The target is a DUF1993 domain-containing protein from Erythrobacteraceae.

Target sequence: MSYSTAAIATFNNVLGTLDHLAAKAEAAGLPDNLLADAKLADDMFPLETQFRIAINQAYMGLGRVWGMDIPLDEAAYATFAEVRERLAAARDRITEAEEREAAPSDAEIDMTLPNGMRFVMQAHEYLRDWTMPNVYFHASTAYGLLRREGLALGKVDFMGFLLRYAKPPAA

Starting antibody Fv, with heavy and light chains each numbered sequentially: VH: QVQLVETGGGLVQPGGSLRLSCEASEISLRYYPMTWVRQAPGKGLEWVSLIDDRGDESLSDSLKGRFTVSRDNSKNTMNLEMNSLRAGDTAVYYCARGGTPHIYGMAVWGQGTTVTVSS VL: AIQLTQSPSSLSASVGDRVTITCQATHDIYNVLNWYQQKPGKAPKLLIYDATTLHTGVPSRFSGSGFGTTFTFTISSLQPEDIATYFCHQALWLTLIFGPGTKVEIK

Co-folded model of the target and the binder:
């Protein structure tokens, strides 16, 4: 399995998880204002930003590694229905990436943050060490916020993509 | 409002073949699990097949080799190919779509199409 | 093979009665259990998913509970329109298994 194929699978798994979480929140009648108001701490991003950064990390990965020019989502998500629409849009772009050639695993990624810090990485290191930790961090934070707000969630809700591998216990 | 419509049912002799189609309108099948479920007259619900949100297919063990499931996202359809049909395959066949990408509650159901296998 | 059982297989109750149906799984399925209502000649209708979550538009008299291997479905006050067969359904395994159903009738 190539590094790029593994990354595509991971994006699909996590974005699918985020859609499932948003769907459960909507079905349970959680108010949409939690998207703006729920924070783990005063200095952490609200729930909508946790969803939006996870999406934008996928977009930046698609841009740097698959050469796709995707505008980032910069407007806050106002409703859980909107969150689900944006997740579907992101999964469409991941599907598009499967039709494209990824950069070589050792291709140079030169990233400068807004604060001026600069990181130079290989493409596989960028996905493994920058992109995926960010995606999982924000997905896990969204999970935790929703659970703290009373949504009935367990580990299976976060790892639902494992169900395709499930087998009955050995005889 | 009917969001899923099954077609292709009918009367067929044992050993025959049928192709069922499930067409969605007003909703998308993309990135959702889809299933075929059948119900023999007076009986309970029996799972036939699943296509998960990534397009991976599985079928009931007893139907492997005779039935094939597929999805065409561009046509917003799911299909069930049934071969070597037997009297025991007589049932109403429903298609259903999940409410999320994960395999859990089937939130949207068609009205069913009847397959009768009889000489 | 994974099995679900339901008890009772059928019941009769009066309008306004509390009705309880139990679903047992042979293996731990966590909260990945759903409940459906099916009226004669109609497609199944999702009532409850993930053991406890009411599907959109389902009346509040319906509820579910349980985790692991034992699950309970309750109608708090039976109404005439609740005459149906009720199925549990496990979605954890690829072999998406339904329970045998519980037929509910009015006395």
């Amino acid at each position: 399995m190539s590094y790029s194929t593994a990354a595509i699978a991971t994006f699909n798994n996590v974005l699918g998880t985020l859609d499932h979480l948003a769907a459960k929140a909507e079905a349970a009648g959680l108010p949409d204002n939690l998207l703006a108001d729920a924070k783990l701490a005063d200095d952490m991003f609200p729930l909508e930003t946790q969803f939006r950064i996870a999406i934008n990390q996928a977009y930046m990965g698609l841009g740097r590694v698959w050469g796709m020019d995707i505008p980032l989502d910069e407007a806050a998500y106002a409703t859980f229905a909107e969150v689900r629409e944006r997740l579907a849009a992101a999964r469409d772009r991941i599907t598009e990436a499967e039709e494209r050639e990824a950069a070589p695993s050792d291709a140079e990624i030169d990233m400068t943050l807004p604060n001026g810090m600069r990181f130079v990485m290989q493409a596989h290191e960028y996905l493994r060490d920058w992109t995926m930790p960010n995606v999982y961090f924000h997905a896990s934070t969204a999970y935790g916020l929703l659970r703290r707000e009373g949504l009935a969630l367990g580990k299976v809700d976060f790892m639902g993509f494992l169900l395709r591998y499930a087998k009955p216990p050995a005889a | 409002q009917v969001q899923l419509v099954e077609t292709g049912g009918g009367l067929v002799q044992p050993g025959g073949s049928l192709r069922l189609s499930c067409e969605a309108s007003e909703i998308s099948l993309r990135y959702y699990p889809m299933t075929w479920v059948r119900q023999a007259p007076g009986k309970g619900l029996e799972w036939v097949s699943l296509i998960d949100d990534r397009g991976d297919e599985s079928l009931s063990d007893s139907l492997k080799g005779r039935f094939t499931v597929s999805r065409d996202n561009s046509k917003n359809t799911m299909n069930l190919e049934m071969n070597s049909l037997r009297a025991g395959d007589t049932a109403v066949y429903y298609c259903a779509r999940g409410g999320t990408p994960h395999i859990y509650g089937m939130a949207v159901w068609g009205q069913g199409t009847t397959v009768t296998v009889s000489s | 093979a994974i099995q679900l059982t339901q008890s009772p297989s059928s019941l009769s109750a009066s309008v306004g009665d509390r009705v309880t149906i139990t679903c047992q799984a042979t293996h731990d399925i966590y909260n990945v259990l759903n409940w459906y209502q099916q009226k004669p000649g109609k497609a199944p209708k999702l009532l409850i998913y993930d053991a406890t979550t009411l599907h959109t538009g389902v009346p509040s008299r319906f509820s579910g509970s349980g985790f692991g291997t034992t699950f309970t479905f309750t109608i708090s006050s039976l109404q005439p329109e609740d005459i149906a067969t009720y199925f549990c359904h496990q979605a954890l395994w690829l072999t998406l298994i339904f329970g045998p159903g519980t037929k509910v009738e009015i006395k």

All structures and outcomes here are computed predictions, with nothing measured in a laboratory.

## Light W93M

Light Trp93, in CDR-L3, lies against the target loop from Ala166 to Pro169. Does W93M help or hurt predicted binding?

Result: It hurts. Methionine cannot be placed reliably, but it probably covers this loop less well than a broad ring. The starting Fv remains the working design.

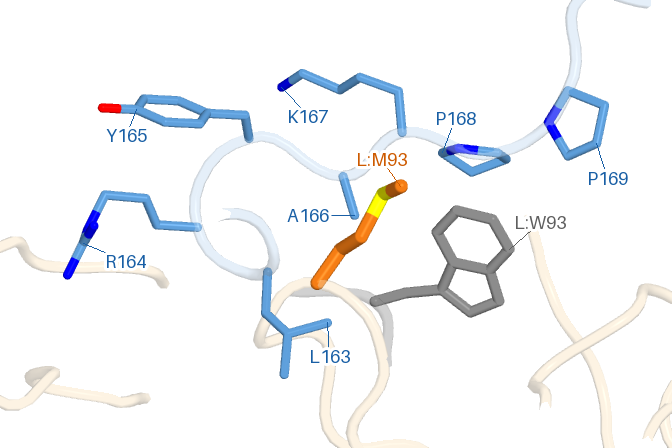
Light W93M is overlaid on the earlier pose near target Leu163 to Pro169, with the old side chain gray, the new one orange and target residues blue. Only one of the repeated predictions is pictured each time, with dashes for its possible hydrogen bonds; the text goes by what most predictions agree on, which may be fewer bonds.

## Heavy P101H

Heavy Pro101, in CDR-H3, rests on target Gly16 and Asp19. Is it true that the P101H variant is predicted to bind more poorly than the working design?

Result: Yes, so proline stays. Histidine's placement is uncertain, but it may be too bulky this close to the target helix.

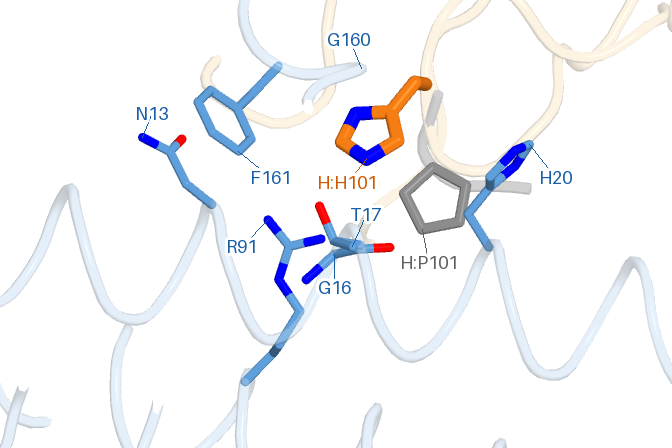
Heavy P101H is overlaid on the earlier pose near target Gly16, Thr17 and His20.

## Heavy Y104E

Heavy Tyr104, in CDR-H3, has no consistent contact with the target. In the model, does Y104E tighten or loosen the complex?

Result: It loosens the modelled complex, and tyrosine is kept. Glutamate has no dependable placement, and the contacts do not explain the loss.

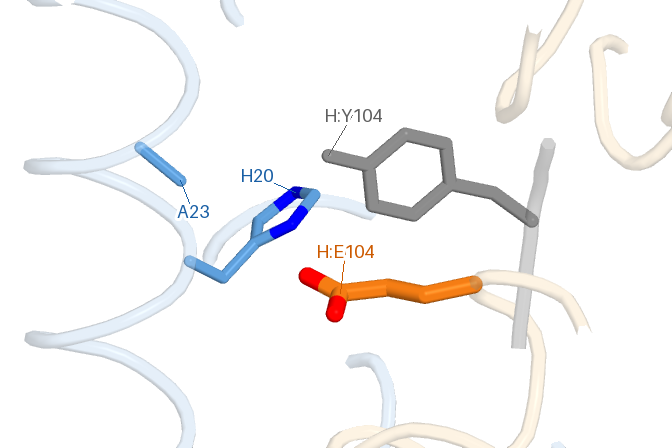
Heavy Y104E is shown with target His20 and Ala23.

## Heavy H102P

Heavy His102, in CDR-H3, sits against target Gly16, Thr17, His20 and Gly160. Does H102P compromise recognition of the target?

Result: Yes, predicted recognition suffers, so histidine stays. The new geometry is unclear, though proline may both sacrifice the imidazole's contacts and distort the loop.

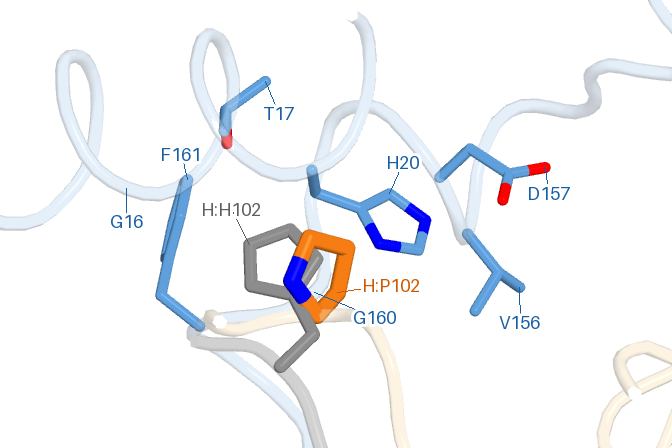
Heavy H102P is overlaid on the earlier pose near target Gly16, Thr17, His20 and Gly160.

## Heavy R54T/light A91D

Heavy Arg54, in CDR-H2, leans on target Arg164 despite their like charges, while light Ala91, in CDR-L3, grazes target Leu163. Is the R54T/A91D variant predicted to bind more strongly?

Result: No, it is predicted to bind more weakly, and neither mutation is kept. Neither new residue is placed with confidence. Lost arginine packing or a charge beside leucine could be responsible.

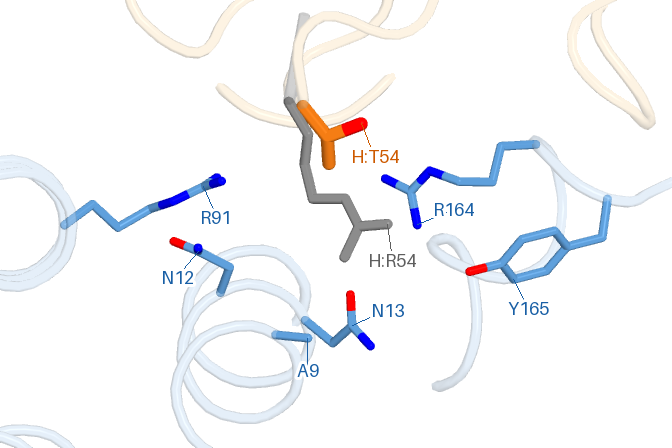
Heavy R54T is overlaid on the earlier pose near target Arg164 and Tyr165.

## Heavy Y31I

Heavy Tyr31, in CDR-H1, lies against target Arg91 and Asp92, hydrogen-bonding to their backbone and to the Asp92 and Thr95 side chains. Does Y31I help or hurt?

Result: It hurts predicted binding, so tyrosine remains. Isoleucine's position is unresolved, but its side chain cannot form hydrogen bonds, which likely matters here.

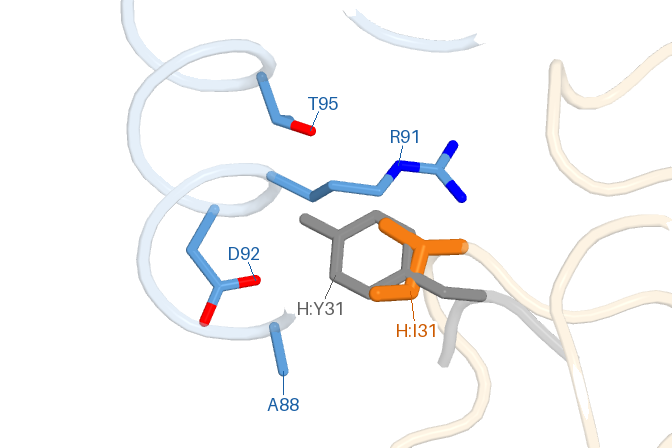
Heavy Y31I is shown with target Ala88, Arg91, Asp92 and Thr95.

## Light N31R

Light Asn31, in CDR-L1, only brushes target Lys24 and Asp157. Would a colleague be right to expect poorer binding from N31R?

Result: Yes, the prediction agrees, and the mutation is dropped. No trustworthy pose emerges, though repulsion from target Lys24 is one possible cause.

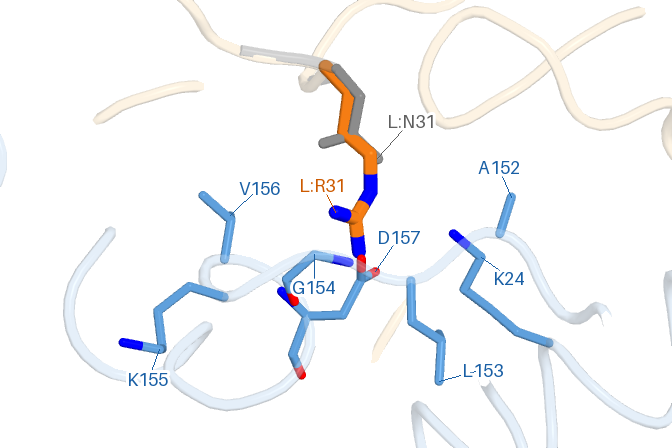
Light N31R is overlaid on the earlier pose near target Lys24 and Ala152 to Asp157.

## Heavy P101E

Heavy Pro101 still meets target Gly16 and Asp19. Does P101E tighten or loosen the modelled complex?

Result: It loosens the modelled complex, and glutamate's contacts are uncertain. Proline stays. Since histidine also loses, the position probably favors a compact, rigid residue.

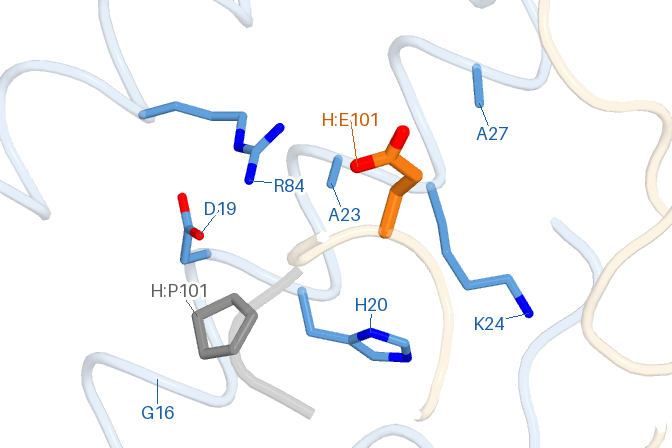
Heavy P101E is overlaid on the earlier pose near target Gly16, Asp19 and His20.

## Heavy I103F

Heavy Ile103, in CDR-H3, makes no lasting contact with the target. Does I103F compromise recognition?

Result: No, predicted recognition improves greatly, and this variant becomes the working design. Phenylalanine nestles against target His20, Val156, Asp157, Gly160 and Leu163, apparently filling a space between helices that isoleucine does not reach.

Nearby, heavy His102 trades target Thr17 and His20 for Asn13 and Phe161. Light Thr53 gains contact with target Lys24, while light Tyr30 loses target Val156.

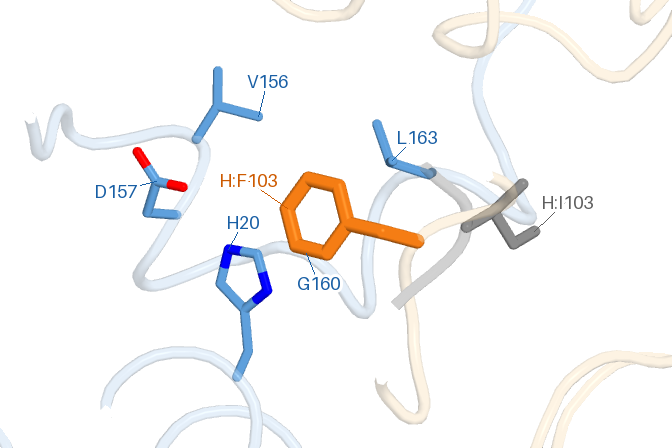
Heavy I103F is shown with target His20, Val156, Asp157, Gly160 and Leu163.

## Heavy R54G/F103Y

Heavy Arg54 touches target Arg164 and now hydrogen-bonds to target Tyr165, while heavy Phe103 occupies the space between helices. Is the R54G/F103Y variant predicted to bind more strongly?

Result: No, predicted binding is far weaker, and both mutations are discarded. The new residues cannot be located reliably. Glycine may forfeit arginine's contacts, or the added hydroxyl may crowd the site, but this pair cannot tell us which.

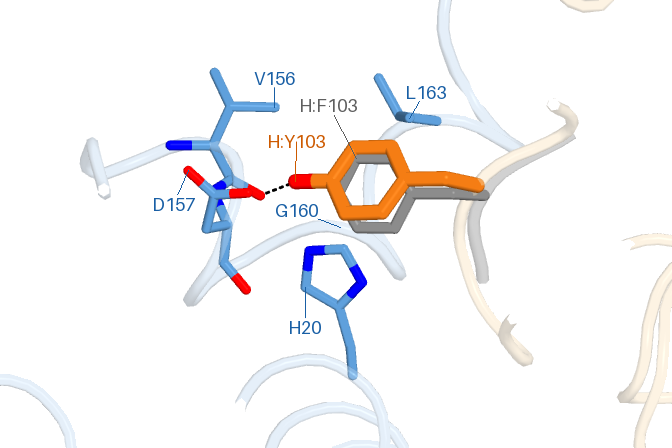
Heavy F103Y is shown with target His20, Val156, Asp157, Gly160 and Leu163.

## Heavy F103A

Heavy Phe103 bridges target His20 and the helix bearing Val156 and Leu163. Does F103A help or hurt?

Result: It hurts predicted binding badly, so phenylalanine stays. Alanine just skims target His20, and heavy His102 regains target Thr17 but loses Asn13. A methyl group presumably leaves the space largely empty.

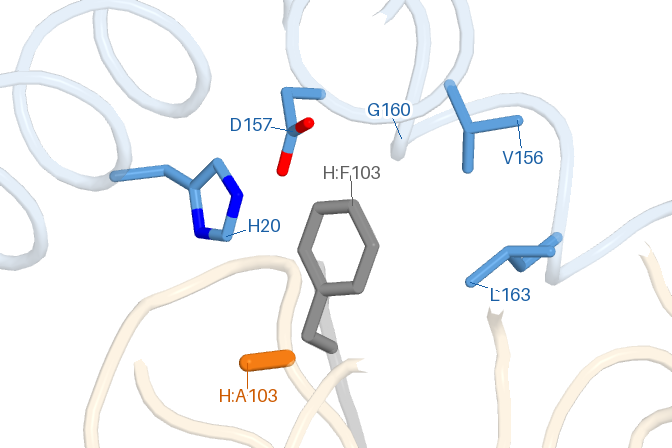
Heavy F103A is shown with target His20, Val156, Asp157, Gly160 and Leu163.

## Heavy M34L/G105Y

Neither heavy Met34, in CDR-H1, nor heavy Gly105, in CDR-H3, keeps contact with the target. Is it true that M34L/G105Y is predicted to bind more poorly?

Result: No, it is predicted to bind more strongly, and both mutations join the working design. Neither new residue consistently touches the target, so contacts do not explain the gain. Either mutation might help support the loops.

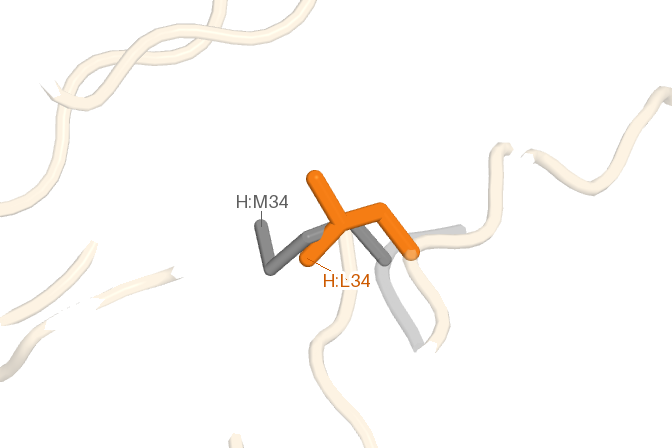
Heavy M34L is shown with no target residue close enough to draw.

## Heavy D52Y

Heavy Asp52, in CDR-H2, forms a salt bridge with target Arg164. In the model, does D52Y tighten or loosen the complex?

Result: It loosens the modelled complex, so aspartate stays. Tyrosine rests against target Arg164, and heavy Asp53 also loses its bridge to that residue. Heavy Arg30 gains a bridge to target Asp92, apparently too little to offset the lost charge pairing.

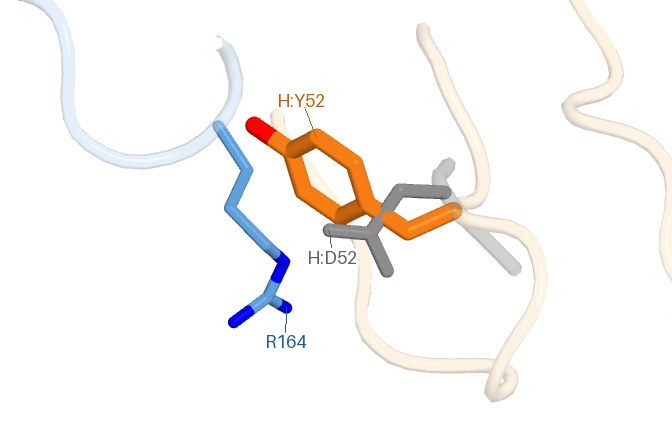
Heavy D52Y is shown with target Arg164.

## Light N31Y

Light Asn31 still makes only glancing contact with target Lys24 and Asp157. Does N31Y compromise recognition?

Result: No, predicted recognition improves, and the mutation enters the working design. Tyrosine lies against target Gly154 and Asp157, hydrogen-bonding to the backbone of both and to the aspartate side chain. It probably supplies the reach that asparagine lacks without arginine's charge and flexibility.

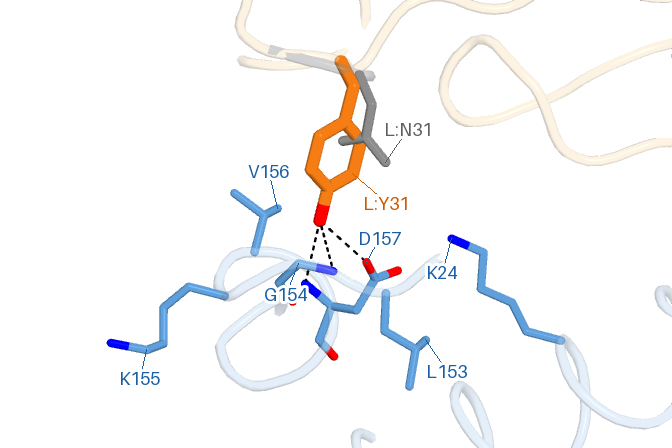
Light N31Y is shown with target Lys24 and Leu153 to Asp157.

## Heavy F103Q

Heavy Phe103 contacts target His20, Val156, Asp157, Gly160 and Leu163. Is the F103Q variant predicted to bind more strongly?

Result: No, predicted binding is comparable, and phenylalanine is retained. Glutamine touches target His20 and hydrogen-bonds to it and to the target Val156 backbone. Light Val32 gains contact with target Val156, while light Leu94 meets target Arg164 and forms a backbone hydrogen bond with target Ala166. Together these interactions may compensate for the missing ring.

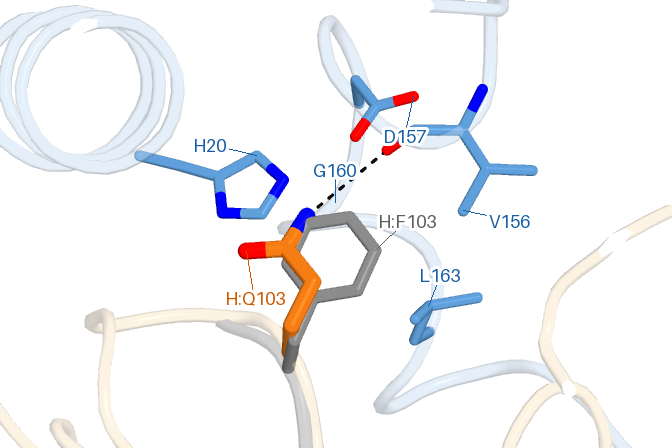
Heavy F103Q is shown with target His20, Val156, Asp157, Gly160 and Leu163.

## What the predictions favor

The best design of the series carries heavy M34L/I103F/G105Y and light N31Y. Its interface is modelled with confidence, and its predicted binding is far better than that of the starting Fv.

Final sequence: VH: QVQLVETGGGLVQPGGSLRLSCEASEISLRYYPLTWVRQAPGKGLEWVSLIDDRGDESLSDSLKGRFTVSRDNSKNTMNLEMNSLRAGDTAVYYCARGGTPHFYYMAVWGQGTTVTVSS VL: AIQLTQSPSSLSASVGDRVTITCQATHDIYYVLNWYQQKPGKAPKLLIYDATTLHTGVPSRFSGSGFGTTFTFTISSLQPEDIATYFCHQALWLTLIFGPGTKVEIK

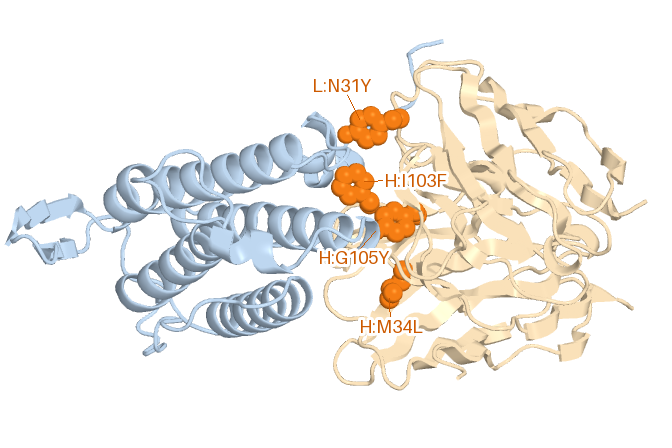
The final complex is shown with the target pale blue, the binder pale orange and side chains that differ from the start as orange spheres.

The predictions favor a CDR-H3 fitted closely to the target helices, with compact heavy Pro101 against target Gly16 and heavy His102 against target Gly16 and Gly160. Heavy position 103 needs a side chain that spans target His20 and Val156, through either phenylalanine's packing or glutamine's hydrogen bonds. Heavy Tyr104 is worth keeping, and in the final model it touches target Leu163 and hydrogen-bonds to the target Arg164 backbone. Heavy Leu34 and Tyr105 are favored as a pair, for reasons the contacts leave open.

Around this core, the models prefer hydrogen-bonding tyrosines at heavy 31, facing target Arg91, Asp92 and Thr95, and at light 31, facing target Gly154 and Asp157. Acidic heavy Asp52 and Asp53 pair with target Arg164, and the broad ring of light Trp93 covers the target loop from Ala166 to Pro169.

The predictions argue against alanine or isoleucine at heavy 103, larger or charged residues at heavy 101, proline at heavy 102 and arginine at light 31. They also disfavor giving up the outer aromatic contacts or the salt bridges to target Arg164.